# Substitutions in a minibinder against a Novosphingobium protein

The target is a carboxymuconolactone decarboxylase-like domain-containing protein from Novosphingobium.

Target sequence: MMHSPITRMPPSVRLVAPILLPALIPAVARRWRSARDKGLSAQARLYRLLAIRHWEMMVPTFDSLLNLFEGALRRPFAAGTGPSLTRDEAMLVALMDGSREVGSCVDCAQGPASALESAVRSTRVMMKIVMSAPVGAQR

Starting binder: DEEIEEFEEEAEDVSDDVDSPEELLEKAKKSFPGSSAYRQFREFFFALIETASSSSSSSSSSSKKKKIILKIARKKYEVFKLLA

Modelled complex:
């Protein structure tokens, strides 16, 4: 039997997993939309969701992403309340996991489309930087 | 990993004449006078820079992360400039 070295994936790479996108993105979007509907601070509401895991840098990042997504939609984001995702939620998840492109999802002018594309890419990069760092109970 | 390296390469090609944080904010203020775009950019920028600074206590890996974060902030400025 051939004795080969173990191929190791860094644990941080596995923590930035596509598994998180279908749950995290809709939860963020729903909290964001709810805050805006109530006239509350969207970033403050996102902070309460994200800071528990030390993901507070994602607060302005997700806020910017959702603002730009709404700009491309030219209407409010349609957030759901149940276990099934709305069309807008599924669309955002698909953009974030790379399975769809902005041009195939949103019919908007070139400027807003480019802005949304940039936000999707930078949000993915920020997620990898922020969420792949192991945060242990080190003191 | 590949995506971060790809973004770093792309960000290296973007004009990397380093604006100071103050210079970038001043450019945004002139580009989006009195608008919610400037307010959104300012909140985004300060939140990112402040958090990055507080996490900078240790390694060269942290310095590399700050560099990427600053390039993201610069890219965000260019995006808001296109929308204005």
């Amino acid at each position: 039997m051939m004795h080969s070295p173990i191929t190791r994936m860094p644990p941080s790479v596995r923590l930035v997993a596509p598994i998180l996108l279908p749950a995290l993105i809709p939860a963020v979007a729903r909290r964001w939309r709810s805050a805006r509907d109530k006239g509350l601070s969207a970033q403050a509401r996102l902070y309460r969701l994200l800071a528990i895991r030390h993901w507070e840098m994602m607060v302005p990042t997700f806020d910017s992403l959702l603002n730009l997504f709404e700009g491309a939609l030219r209407r409010p984001f349609a957030a759901g309340t149940g276990p099934s995702l709305t069309r807008d939620e599924a669309m955002l998840v698909a953009l974030m996991d790379g399975s769809r492109e902005v041009g195939s999802c949103v019919d908007c002018a070139q400027g807003p489309a480019s802005a949304l594309e940039s936000a999707v890419r930078s949000t993915r990069v920020m997620m990898k930087i922020v969420m792949s760092a192991p945060v242990g109970a080190q003191r | 990993d590949e995506e971060i390296e790809e973004f770093e390469e792309e960000a290296e090609d973007v004009s990397d004449d380093v604006d100071s944080p103050e210079e970038l904010l001043e450019k945004a203020k002139k580009s989006f006078p009195g608008s919610s775009a400037y307010r959104q950019f300012r909140e985004f920028f300060f939140a990112l820079i402040e958090t990055a600074s507080s996490s900078s206590s240790s390694s060269s890996s942290s310095s590399k992360k700050k560099k990427i974060i600053l390039k993201i902030a610069r890219k965000k400025y260019e995006v808001f400039k296109l929308l204005a």

Every structure and every effect on binding described here is computed, not measured.

## Round 1: D1E

We begin at the binder's N-terminus, where D1E lengthens an acidic side chain by one carbon. The starting design has no dependable placement on the target, so we cannot say what D1 touches.

The variant ranks worse. Its placement is also uncertain, which leaves no contacts to explain the drop, and the starting design remains the parent.

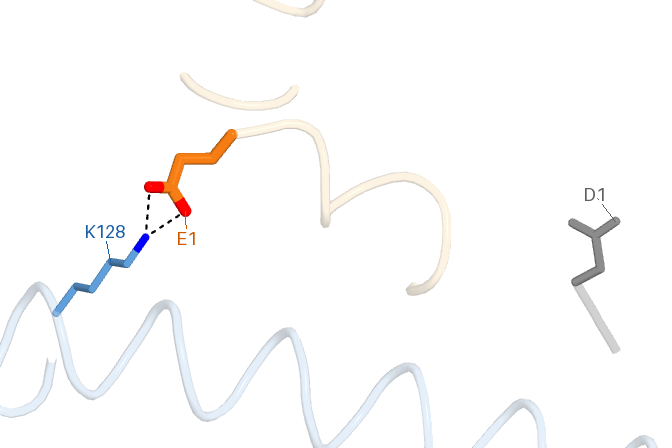
D1E near target K128, with the old binder laid onto the new pose, the old side chain in gray, the new one in orange and the target in blue. The close-ups each come from a single predicted structure, whose polar contacts are dashed; the text follows the consensus of the predictions, so the two can differ.

## Round 2: I68L

Next, I68L exchanges one hydrophobic isomer for another in the binder's fourth helix. I68 has no partners we can trust.

The ranking stays about the same. Moving the branch in this side chain does not settle where the binder sits, and we keep isoleucine.

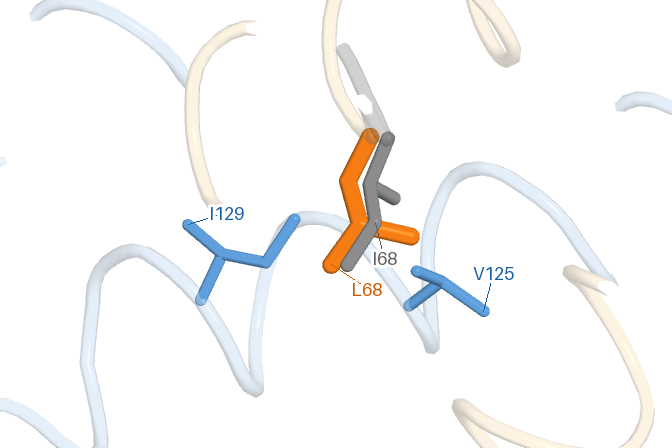
I68L in the binder, with target V125 and I129.

## Round 3: D1I

Back at the binder's first residue, whose contacts are unknown, D1I replaces a negative charge with a hydrophobic group.

This is predicted to weaken binding. The binder still lacks a defined site, so the cause is unclear. Neither replacement matches aspartate, which stays.

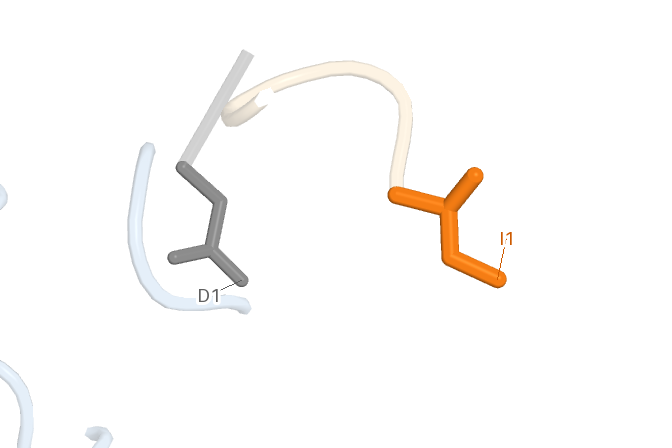
D1I with the old binder laid onto the new pose and no target residue near enough to draw.

## Round 4: F7E

F7E puts an acid in place of an aromatic ring in the binder's first helix. Again, we cannot assign target contacts to the old residue.

The design ranks lower, and its position remains unresolved. Losing a large hydrophobic group could affect the fold or a potential interface, but we cannot tell which. F7 is retained.

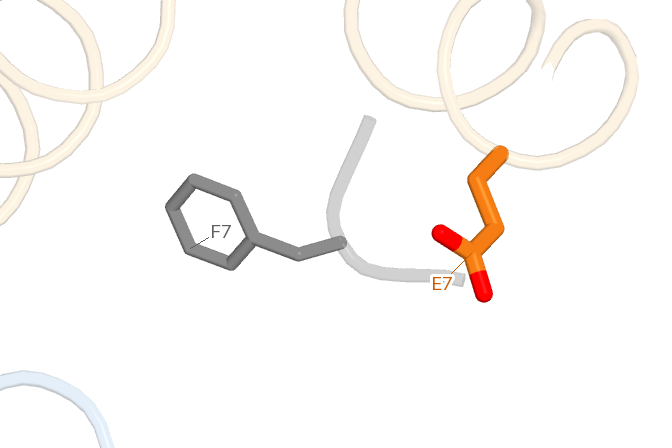
F7E with the old binder laid onto the new pose and no target residue within drawing range.

## Round 5: E10K

Now we reverse a charge with E10K, at a binder loop position that has no established partner.

The variant is predicted to bind worse. With neither version reliably docked, we cannot point to a particular attraction lost or repulsion gained. The parent is unchanged.

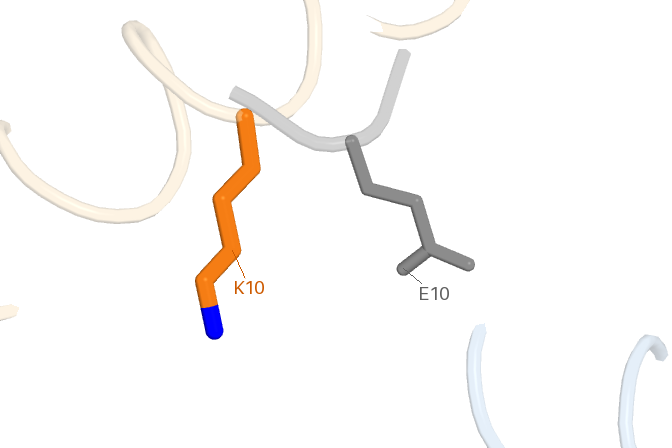
E10K with the old binder laid onto the new pose and no target residue close enough to show.

## Round 6: V79A

V79A trims a branched side chain to a methyl group in the binder's fourth helix. What V79 touches is unknown, since the parent's placement is unreliable.

This design ranks far better and becomes the parent. We now have a well-defined complex, with A79 nestled against target L68 and A115. A small side chain probably lets the helix approach the target closely where valine would crowd it. Alanine also favors helices more than valine does, and both effects may contribute.

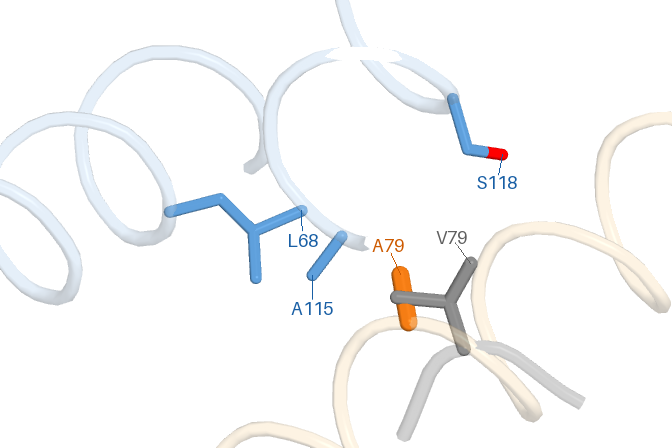
V79A in the binder, with target L68, A115 and S118.

## Round 7: L48F

We move to the binder's third helix, where L48 rests against target M57 and P60. L48F replaces it with a larger, aromatic side chain.

The substitution is predicted to strengthen binding greatly, and we carry it forward alongside V79A. F48 keeps both partners and reaches target M126 as well. Elsewhere, binder L82 gains contact with target G111, while binder I69 loses M126. Methionine's flexible, sulfur-containing side chain fits well against aromatic rings, so phenylalanine likely fills this hydrophobic patch more completely than leucine.

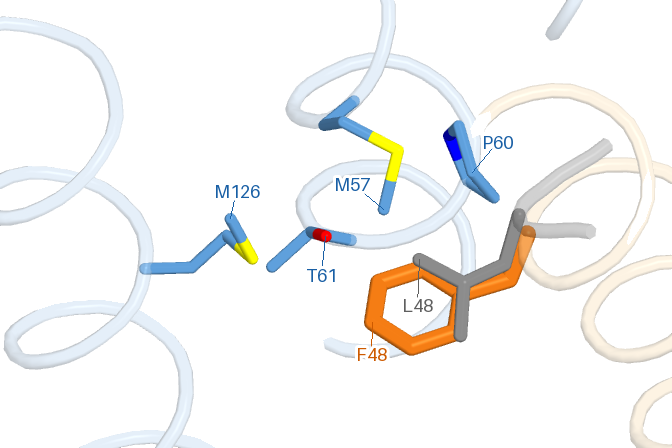
L48F in the binder, with target M57, P60, T61 and M126.

## Round 8: A47F

One position earlier, binder A47 touches target P60. A47F places a phenyl ring here too.

It ranks worse than the parent. F47 retains P60 and extends to target Q43, Y47 and V59, so a wider reach does not guarantee a better design. The ring may be awkward to accommodate where the helix lies close to the target, though the contacts alone do not show why. Alanine stays.

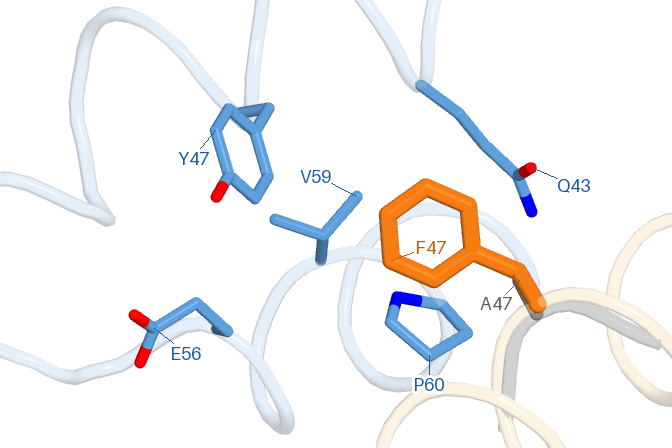
Binder A47F, with target Q43, Y47, E56, V59 and P60.

## Round 9: K76R

In the binder's fourth helix, K76 lies against target S64 and forms a hydrogen bond with it. K76R keeps the positive charge but spreads it over a guanidinium group.

The two designs rank about equally. R76 hydrogen-bonds to target S64, S122 and T123 and to the backbone of T61 and A119, and it also leans on A119. Binder I69 regains target M126, while binder L82 loses G111. The cost of burying and ordering arginine may offset its richer network. We continue with lysine.

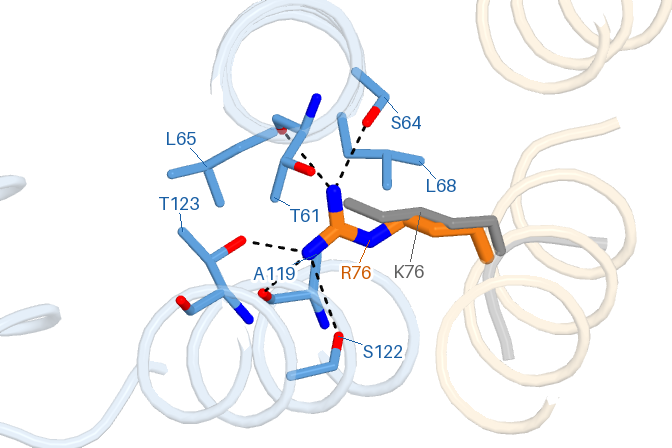
Binder K76R, with target T61, S64, L65, L68, A119, S122 and T123.

## Round 10: S55K

Binder S55, in the third helix, makes no persistent contact with the target. S55K gives it a long, positively charged side chain.

Predicted binding is essentially unchanged. K55 reaches target E56 and M57 and forms a salt bridge with E56. At the edge of an interface, water competes for both charges, which may be why the pair adds so little. The substitution is not kept.

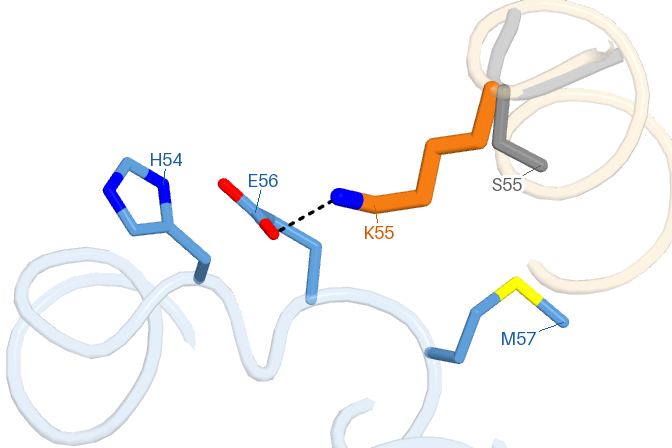
Binder S55K, with target H54, E56 and M57.

## Round 11: L83W

Near the end of the binder's fourth helix, L83 fits against target L68, G71 and P112. L83W introduces the bulkiest side chain available.

The variant ranks far lower, and it can no longer be placed reliably on the target. Glycine and proline probably form a shallow seat that accommodates leucine but has too little room for an indole ring. We stay with L83.

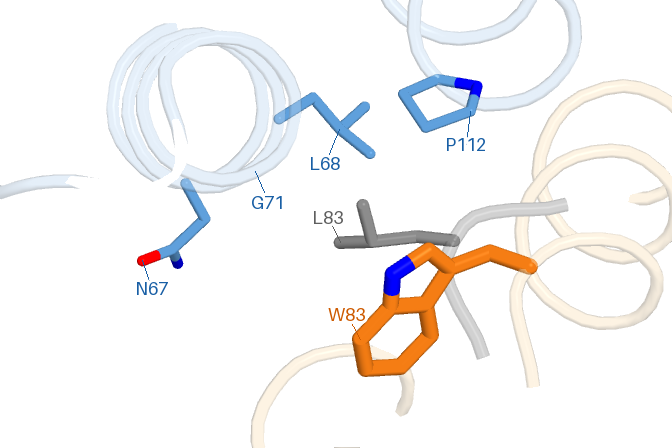
L83W laid onto the parent's pose, with target N67, L68, G71 and P112.

## Round 12: T51V

T51, in the binder's third helix, touches target E56 and M57. T51V keeps nearly the same shape while replacing a hydroxyl with a methyl group.

Binding is predicted to weaken. V51 touches the same residues, so the contacts do not account for the difference. A hydroxyl may simply be more comfortable beside the charged E56 and the surrounding water. Threonine remains.

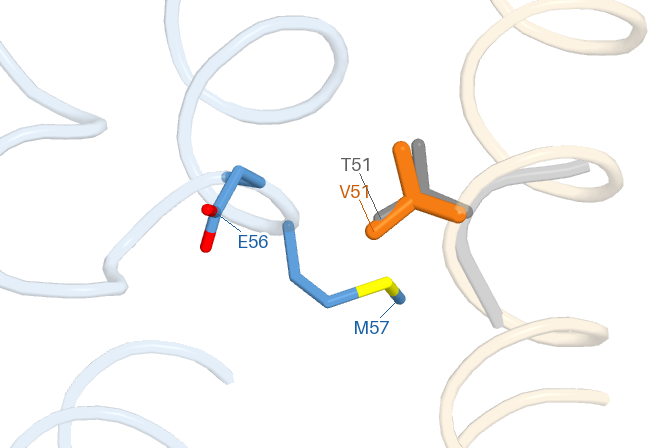
Binder T51V, with target E56 and M57.

## Round 13: F80V

The ring of F80, in the binder's fourth helix, covers target S64, N67 and L68. F80V substitutes a shorter, branched hydrophobic group.

This one is predicted to bind far worse. V80 has no lasting hold on the target, and the effects spread: binder A79 loses target L68, and binder E43 loses both its contact and its backbone hydrogen bond with target Q43. Binder L83 picks up target A115. The ring seems to help seat both the third and fourth helices, and it stays in the parent.

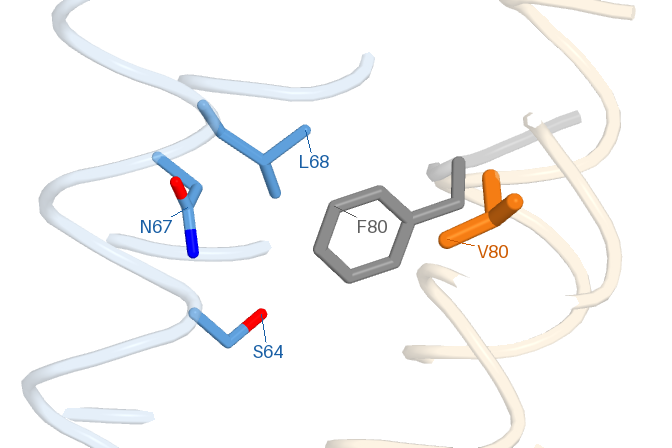
Binder F80V, with target S64, N67 and L68.

## Round 14: F44V

In the binder's third helix, F44 lies across target P60 and S64. F44V makes the same exchange of ring for branch here.

The design ranks far worse, and the complex loses its defined arrangement. An aromatic face stacks well on proline, and valine probably cannot supply that broad, flat surface. We keep F44.

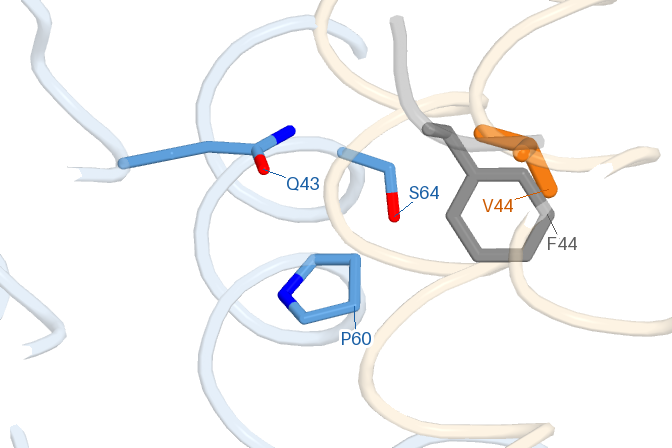
F44V laid onto the parent's pose, with target Q43, P60 and S64.

## Round 15: A79P

We return to binder A79, which sits against target L68 and A115. A79P introduces a compact side chain that loops back onto the backbone.

Predicted binding weakens sharply, and no trustworthy placement survives. Proline lacks the amide hydrogen needed for a helical hydrogen bond, so it likely distorts the segment carrying binder F80, L82 and L83. This position appears to need helix compatibility as well as small size. Alanine is retained.

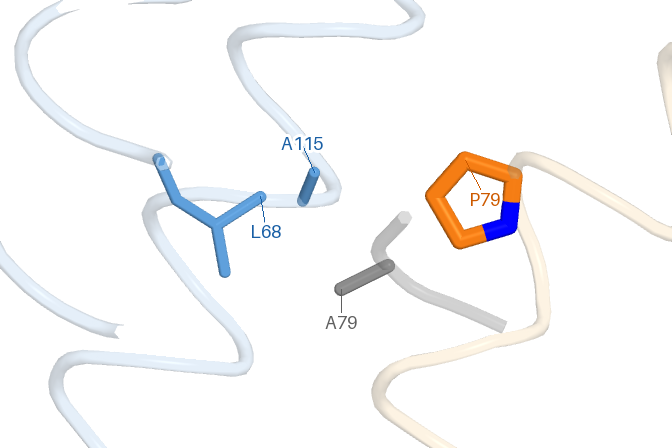
A79P laid onto the parent's pose, with target L68 and A115.

## Round 16: F44I

F44I revisits the binder ring that spans target P60 and S64, this time with a side chain one carbon larger than valine.

The variant ranks far below the parent and, like F44V, has no reliable docking position. Together they suggest that hydrophobicity alone is insufficient here. Both replacements are smaller, nonaromatic and branched next to the backbone, so we cannot separate those effects. F44 stays.

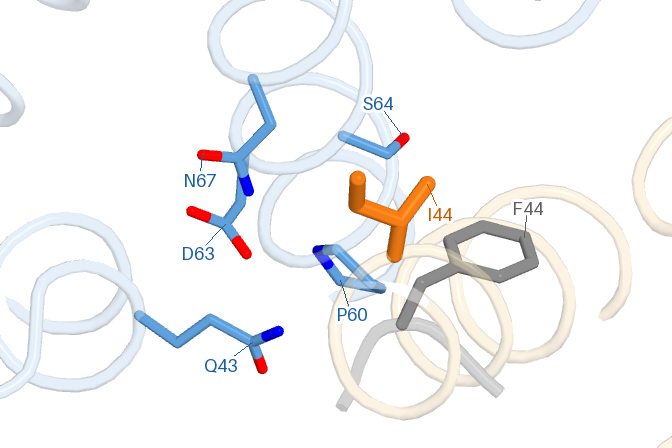
F44I laid onto the parent's pose, with target Q43, P60, D63, S64 and N67.

## Round 17: E3R

In the binder's first helix, E3 contacts target R124 and K128 and forms salt bridges with both. E3R reverses its charge.

The ranking hardly moves. R3 gives up those bridges and sits near the like charge of target R121, while binder I72 loses target S122. As with S55K, charge pairs at the rim appear to matter little, perhaps because water screens them. The parent keeps E3.

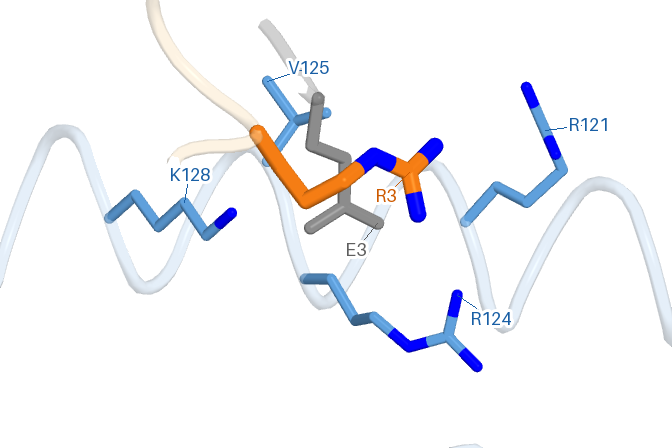
Binder E3R, with target R121, R124, V125 and K128.

## Round 18: K76L

K76L places a purely hydrophobic side chain where binder K76 touches and hydrogen-bonds to target S64.

It ranks far worse. L76 contacts target S64, A119 and S122, but its side chain cannot form hydrogen bonds. Binder I69 and I72 gain target M126 and V125, respectively, while binder E43, F44 and A79 lose side-chain contact with target Q43, S64 and L68. Since arginine is tolerated, this hydroxyl-lined site probably wants a long hydrogen-bond donor, a positive charge, or both. Lysine remains.

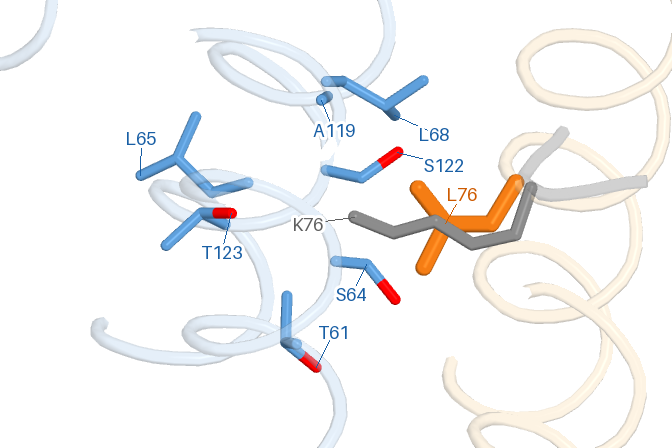
Binder K76L, with target T61, S64, L65, L68, A119, S122 and T123.

## Round 19: F80G

F80G removes the entire binder side chain that covers target S64, N67 and L68.

The variant ranks lower and is not kept. G80 makes no consistent target contact. Binder E43 loses its backbone hydrogen bond with target Q43, binder A79 loses target L68, and target A115 trades binder L82 for L83. Both substitutions at this position point to the value of the ring. Glycine costs less than valine, however, so the penalty does not simply follow lost volume, and the contacts leave that difference unexplained.

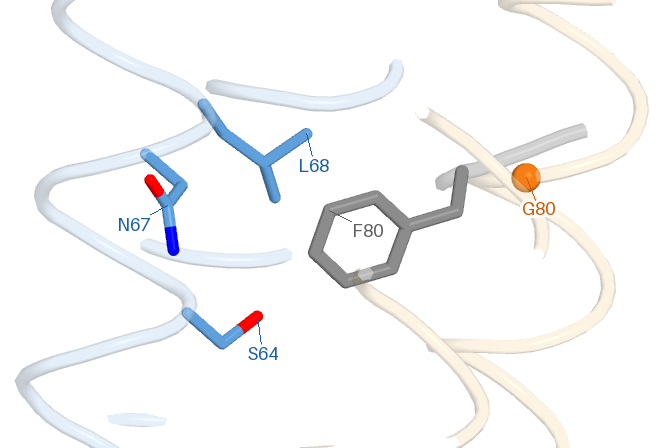
Binder F80G, with target S64, N67 and L68.

## The best design overall

The design from round 7, carrying V79A and L48F, ranks highest. It is predicted to bind far better than the starting design, with a confidently modelled interface.

Final binder: DEEIEEFEEEAEDVSDDVDSPEELLEKAKKSFPGSSAYRQFREFFFAFIETASSSSSSSSSSSKKKKIILKIARKKYEAFKLLA

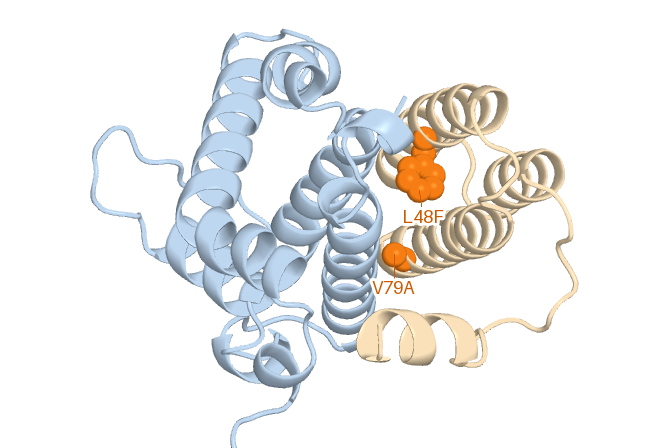
The final complex, with the target in pale blue, the binder in pale orange and the substituted side chains, V79A and L48F, as orange spheres.

## What this target wants from a binder

The predictions favor a binder whose third and fourth helices fit closely against the target's helical surface. Phenylalanine is preferred at three binder positions: 44 over target P60 and S64, 48 against M57, P60 and M126, and 80 across S64, N67 and L68. Binder position 76 favors a long, basic hydrogen-bond donor directed at target S64, with lysine and arginine about equal.

Around these anchors, the models favor restraint in size. Alanine suits binder position 79, against target L68 and A115, and position 47, against P60. Leucine suits position 83, beside target G71 and P112, and threonine is preferred to valine at 51, next to target E56 and M57. Salt bridges from binder positions 3 and 55 make little predicted difference.

The changes to avoid, by these predictions, are shrinking the aromatic anchors, making position 76 hydrophobic, adding bulky rings at 47 or 83, and putting valine or proline at 79.